Substitutions in a minibinder against a Treponema VapC toxin

The target was a VapC family toxin from a type II toxin-antitoxin system of Treponema.

Target sequence: MEERNSPAAVVDASFMAAYFLGLFTGKETSREQGFSKAREAISAIVSQNGQFFVPNIFFYEMGNILHTATHKRITKTERHEIEYDLFELPIVIDGNCDTALMMRIQEFADTYSLSFYDASYLELSGRLQLPLLTFDSALENASRTEGVQKRTSRKN

Starting binder sequence: EIKRFKDDEELRELAEKYRAMFSKAKKKGDEEGVARILRELRRELRGKGYSITFFIYVLEIIKELLKEEQ

A model of the two together, with the target as the first chain:
Amino acid sequence: MEERNSPAAVVDASFMAAYFLGLFTGKETSREQGFSKAREAISAIVSQNGQFFVPNIFFYEMGNILHTATHKRITKTERHEIEYDLFELPIVIDGNCDTALMMRIQEFADTYSLSFYDASYLELSGRLQLPLLTFDSALENASRTEGVQKRTSRKN
Amino acid sequence: EIKRFKDDEELRELAEKYRAMFSKAKKKGDEEGVARILRELRRELRGKGYSITFFIYVLEIIKELLKEEQ
């Protein structure tokens, strides 16, 4: 049953950070590549009244990225602007990690040789059946493999 | 609702203003200029009380206008 037609995705912190930091880093060519892709994907979801879903560690990761960028690529004032805008985005935070969730995440981490934190994004993407927005090729490949495996299992 | 462009003539004028600024910066390959224009637009919209979601919507309008420019 289709109760909701708005687009949605799981997004990792580096992908969201590329969107925001790209506004202030005019001379970083590799990050410009990321900025263009992040802007396109995020705009597509937001303009269609969509949502982003994240594991509860997302804001810790974002906080660290923005803190590290302060005094290097952005000022404190610019960080506050980014934080204000980040909090306005339609981000839904997953629940706290219980033992069952931790064990599921560990299984993904083992299967795909991912860090526990990267695997938490993969687990969420699979559980919600949503695309995963990331620049990490290992995580992206794991996400594709999980999608194929689920479709094959449902057929059998 | 933000989708009433006919009722938001001021918004369309703002979008055309920024379209011209973006077009000029992009022609020069001025990446820092594009970033500056993005920040200026966001700050102007924030000053008018508009959210980041609305800013993104305005950018989509500008993107369409840039395509029509050829």

All structures and binding outcomes here were predicted by computer, and none came from an experiment.

1. Ala35→Ile/Leu38→Met, in the binder's second helix, was predicted to be beneficial. Ala35 had only grazed target Gly22 and Leu23, whereas the larger isoleucine rested against Gly26 and Phe35. Binder residue 38 kept target Phe35 and traded Leu23 for Arg39. Fuller nonpolar coverage of that phenylalanine may explain the gain, though neither substitution was tested alone. This design became the parent sequence.

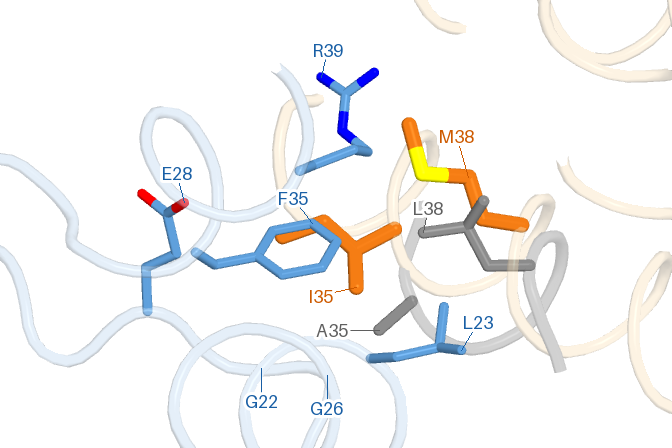
Ala35→Ile/Leu38→Met, with old side chains gray, new ones orange and target residues blue, including Leu23, Gly26, Phe35 and Arg39. Dashes in these pictures mark polar contacts in a single prediction; a bond that most other predictions lack is treated as absent in the text.

2. With Thr53→Leu/Ile56→Leu, in the third helix, predicted affinity fell. Both leucines still met target Val46, but binder residue 56 lost its contact with target Ser43. The β-branched originals may have fitted this helical surface better, and both were kept.

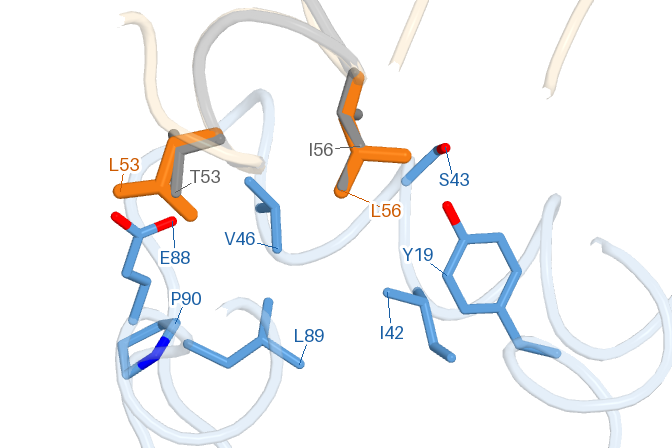
Thr53→Leu/Ile56→Leu beside target Tyr19, Ser43 and Val46.

3. Glu31→Gln/Arg46→Lys/Ser51→Lys/Ile52→Asn was predicted to be strongly deleterious and was discarded. The variant could not be placed reliably on the target. In the parent, binder Arg46 formed a salt bridge with target Asp85, while binder Ile52 lay against target Phe20, Asp85 and Leu89. A polar asparagine in that largely hydrophobic spot is a plausible cause, but the other substitutions may have contributed.

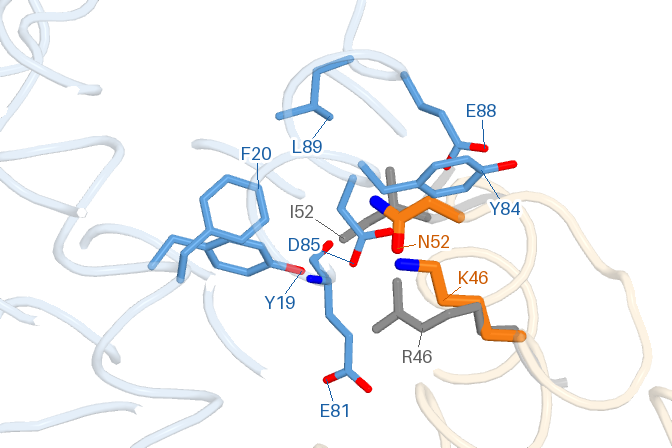
Arg46→Lys/Ile52→Asn overlaid on the parent's pose, near target Phe20, Asp85, Glu88 and Leu89.

4. Thr53→Lys/Phe55→His decreased predicted affinity. The lysine kept target Val46 and added a hydrogen bond to Asn49. The histidine lost the phenylalanine's faint contact with target Leu23, and binder Ile35 came away from target Gly26. Any benefit from the new hydrogen bond was apparently outweighed, and the parent sequence stood.

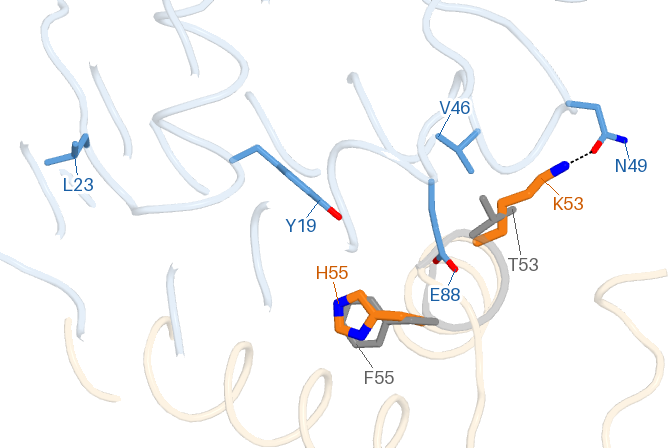
Thr53→Lys/Phe55→His with target Tyr19, Leu23, Val46 and Asn49.

5. Leu59→Val was predicted to be neutral. Neither side chain at this third-helix position made lasting contact with the target, so shortening it presumably cost the interface little. Leucine stayed.

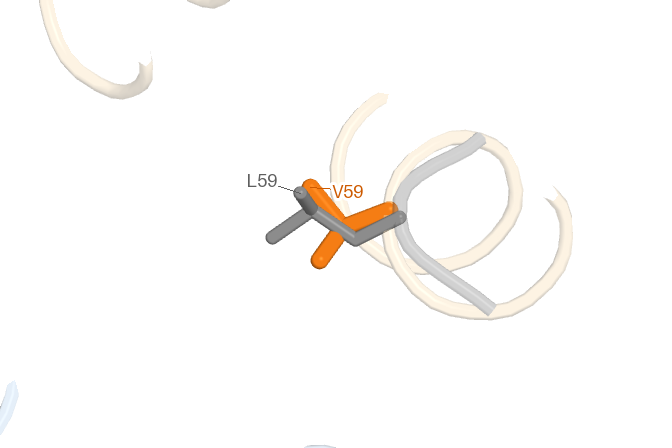
Leu59→Val, with no target residue near enough to draw.

6. Arg39→Ile/Arg42→Val/Arg46→Glu/Tyr57→Phe made predicted affinity fall sharply, and no dependable bound structure emerged. Binder Arg39 had hydrogen-bonded to the backbone of target Leu23, and binder Tyr57 had leaned on target Ser47. The other two arginines had formed salt bridges with the target's acidic Asp85/Glu88 patch. Removing those positive charges and adding a glutamate probably turned attraction into repulsion. Nothing was carried forward.

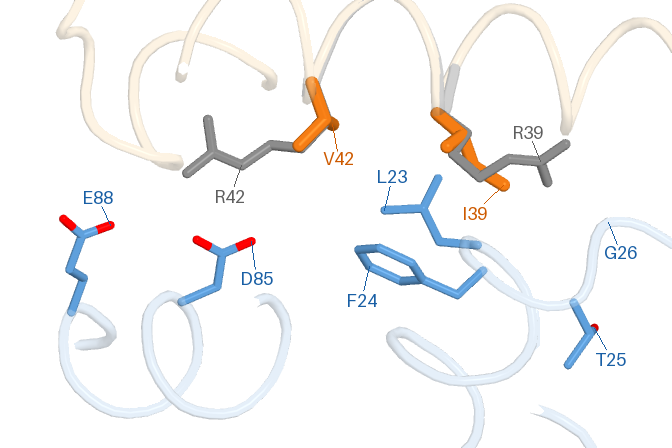
Arg39→Ile/Arg42→Val superimposed on the parent's pose, with target Leu23, Phe24, Asp85 and Glu88.

7. Thr53→Ser left predicted affinity about the same and was not adopted. Lacking threonine's methyl group, serine only skimmed target Val46, and binder Ile35 again lost target Gly26. Neither contact seemed essential, which suggests that losing Gly26 did not by itself explain design 4.

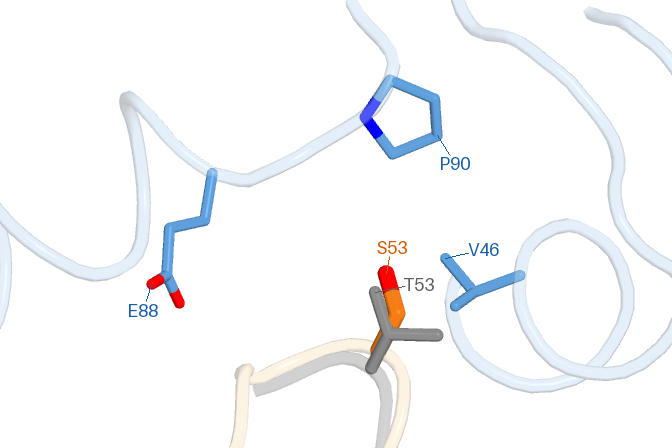
Thr53→Ser beside target Val46, Glu88 and Pro90.

8. For Arg43→Ala, in the second helix, the prediction was neutral. The arginine had formed salt bridges with target Glu78 and Glu81, and alanine put nothing in their place. Surface ion pairs often barely repay the cost of shedding water, which may have applied here. The parent sequence kept its arginine.

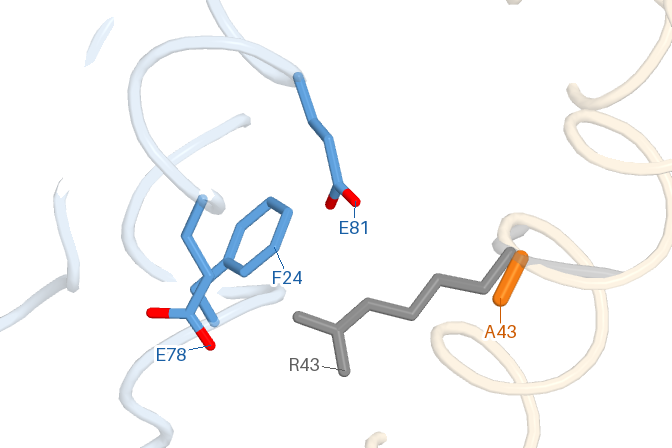
Arg43→Ala with target Phe24, Glu78 and Glu81.

9. Arg43→Asn/Glu60→Ala was also predicted to be neutral and was set aside. The same salt bridges disappeared, and binder Met38 slipped off target Phe35. Binder Glu60 had only brushed target Ser43 and Ser47, and alanine still brushed the latter. Again, the charge at binder position 43 appeared dispensable.

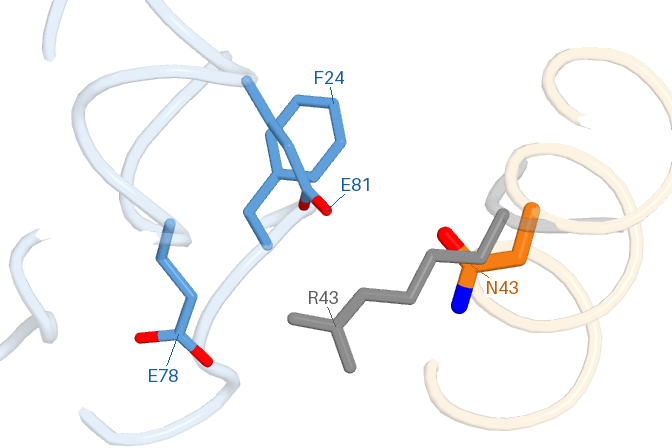
Arg43→Asn near target Phe24, Glu78 and Glu81.

10. Glu32→Ser/Arg39→Ser/Ile52→Thr/Thr53→Ser caused a large decrease in predicted affinity, left the binding mode uncertain and was dropped. Thr53→Ser had been tolerated alone, and binder Glu32 scarcely reached the target. Suspicion therefore fell on the loss of binder Arg39, which had covered target Leu23 and Phe24, and binder Ile52, which had covered target Phe20 and Leu89. Small polar residues would probably shield those surfaces poorly.

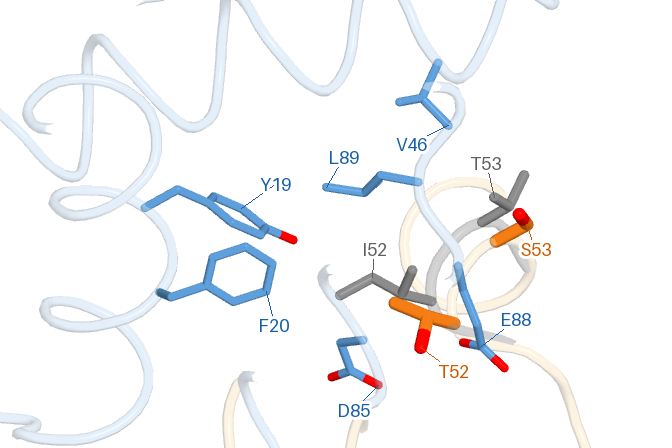
Ile52→Thr/Thr53→Ser overlaid on the parent's pose, with target Phe20, Val46, Glu88 and Leu89.

11. Met38→Asp was predicted to be deleterious. The aspartate stayed against target Phe35 and formed a salt bridge with target Arg39, but the binder shifted. Although new contacts appeared, including a salt bridge from binder Glu32 to target Arg31, binder Arg39 lost its hold on target Leu23, and binder Ile35 left target Gly26. The ion pairs apparently did not compensate for disturbed packing and a charge beside an aromatic ring. Methionine was retained.

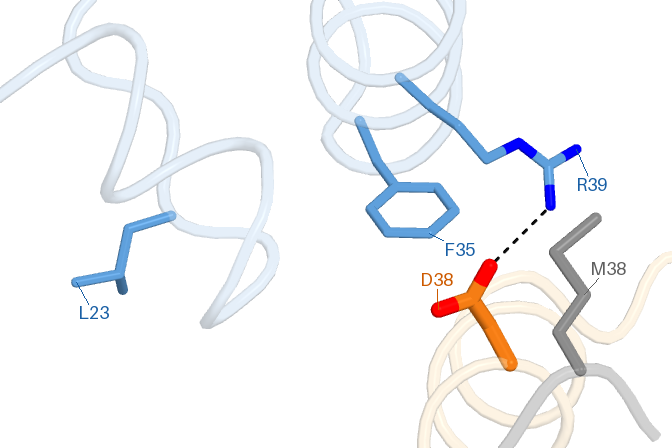
Met38→Asp with target Leu23, Phe35 and Arg39.

12. With Arg39→Lys/Arg42→Tyr/Tyr57→Val/Leu65→Glu, predicted affinity rose. Binder residue 42 gave up its salt bridges to target Asp85 and Glu88, but the tyrosine lay across Leu23, Phe24 and Asp85 and hydrogen-bonded to that aspartate. A ring tipped with a hydroxyl plausibly suited this boundary between hydrophobic and acidic surfaces. Binder Lys39 bonded to the target backbone at Phe24 instead of Leu23, while binder Val57 hardly reached target Ser47 and position 65 remained outside the interface. Elsewhere, binder Ile35, Phe55 and Ile56 gained target Lys27, Leu23 and Tyr19, respectively, although binder Ile52 lost its backbone hydrogen bond to target Glu88. No single substitution could be credited, and all four entered the parent sequence.

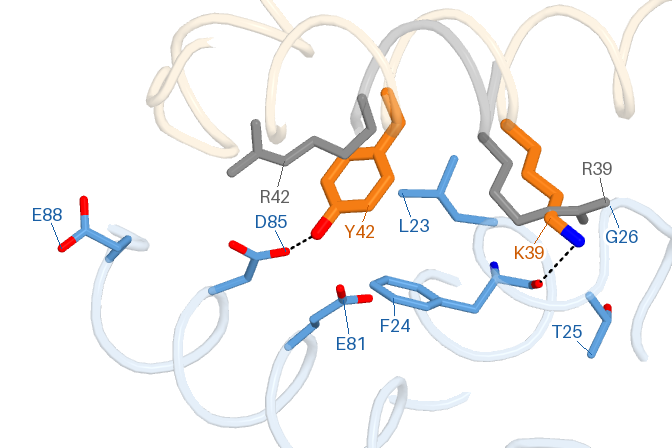
Arg39→Lys/Arg42→Tyr with target Leu23, Phe24, Asp85 and Glu88.

13. Lys63→Met, in the third helix, increased predicted affinity and was carried forward. Lysine had made no stable contact, and methionine merely grazed target Arg39, so direct packing explained little. Removing a positive charge near that arginine may have helped. Farther away, binder Lys39 gained a salt bridge to target Glu78, and binder Ile52 settled against target Glu88 and recovered its backbone hydrogen bond.

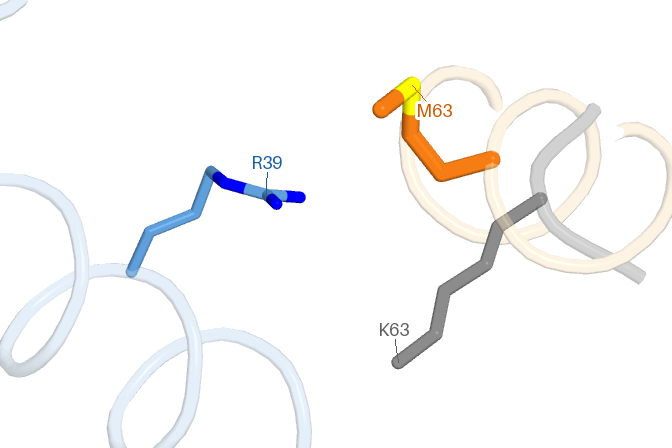
Lys63→Met beside target Arg39.

14. Phe55→Met was predicted to be strongly deleterious. The ring had rested on target Leu23, whereas methionine only glanced off Asp85. Binder Ile52 also lost target Phe20 and its hydrogen bond to Glu88, and binder Arg43 lost target Glu78. Binder Lys39 picked up target Leu23, evidently without making up the difference. The ring may have braced the surrounding interface, and it stayed in the parent sequence.

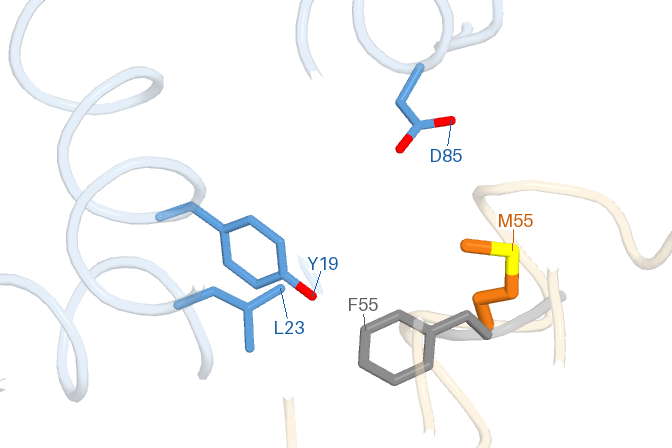
Phe55→Met with target Tyr19, Leu23 and Asp85.

15. After Arg46→His/Ile52→Lys/Thr53→Leu/Leu59→Tyr, predicted affinity fell steeply, with no trustworthy model of the complex. Binder Arg46 had lain on target Tyr84 and paired with Asp85 and Glu88, which a shorter, mostly uncharged histidine would struggle to reproduce. Lysine at binder position 52 would also bring a charge against target Phe20 and Leu89. The individual effects could not be separated, and the design was discarded.

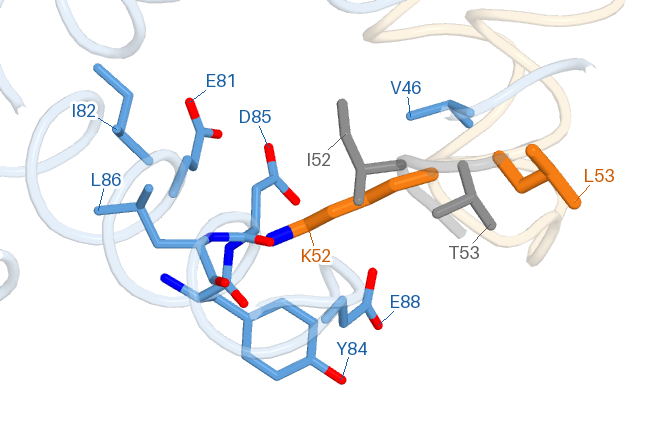
Ile52→Lys/Thr53→Leu superimposed on the parent's pose, near target Val46, Tyr84, Asp85 and Glu88.

16. Phe55→His was predicted to be neutral. Histidine preserved the contact with target Leu23. Elsewhere, the salt bridges to target Glu78 and the packing of binder Tyr42 on target Asp85 lapsed, while contacts formed with target Gly26, Arg39 and Ser47. Set against methionine, this suggested that a flat ring mattered more than hydrophobicity alone. It also pointed tentatively to Thr53→Lys in design 4, although the parent sequence had since changed. Phenylalanine was kept.

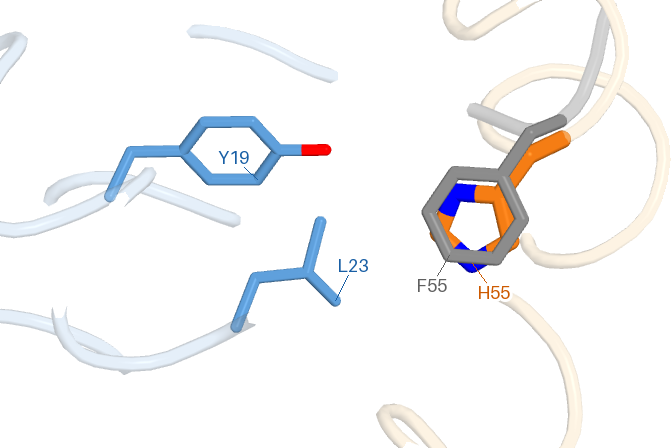
Phe55→His beside target Tyr19 and Leu23.

The best design overall was design 13, whose predicted affinity was far above that of the start. It carried Ala35→Ile/Leu38→Met/Arg39→Lys/Arg42→Tyr/Tyr57→Val/Lys63→Met/Leu65→Glu, and its interface was modelled with confidence.

Final binder sequence: EIKRFKDDEELRELAEKYRAMFSKAKKKGDEEGVIRIMKELYRELRGKGYSITFFIVVLEIIMEELKEEQ

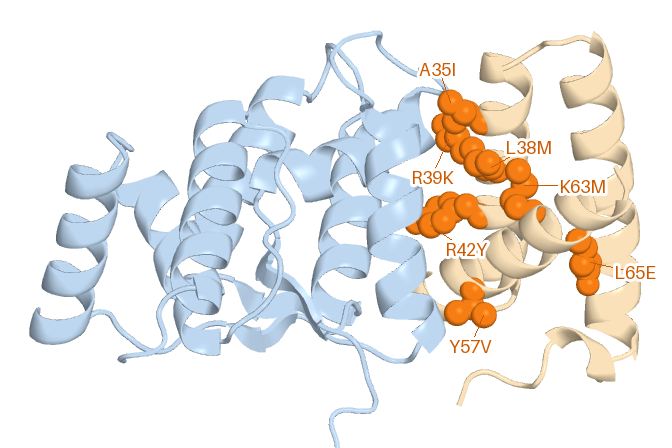
The whole final complex, with the target pale blue, the binder pale orange and side chains that differ from the start as orange spheres.

On the binder's second helix, the predictions favored sizeable nonpolar residues at 35 and 38 around target Phe35, and a long hydrogen-bond donor at 39 reaching the backbone of target Leu23 or Phe24. The best combination also had tyrosine at binder position 42, spanning those two hydrophobic residues and target Asp85, and arginine at 46 facing target Asp85 and Glu88.

On the third helix, they favored isoleucine at 52 against target Phe20 and Leu89, an aromatic ring at 55 on target Leu23, and a small residue at 53 with isoleucine at 56 near target Val46. Methionine was preferred to lysine at 63. The evidence for binder positions 35, 39, 42, 46, 52 and 56 came only from combined substitutions and was less certain, while 43 and 59 tolerated smaller side chains.

The predictions argued against aspartate at binder position 38, methionine at 55, and combinations that made 52 polar or stripped the positive charge facing target Asp85 and Glu88. An added salt bridge or hydrogen bond was no guarantee of higher predicted affinity when the packing around it suffered.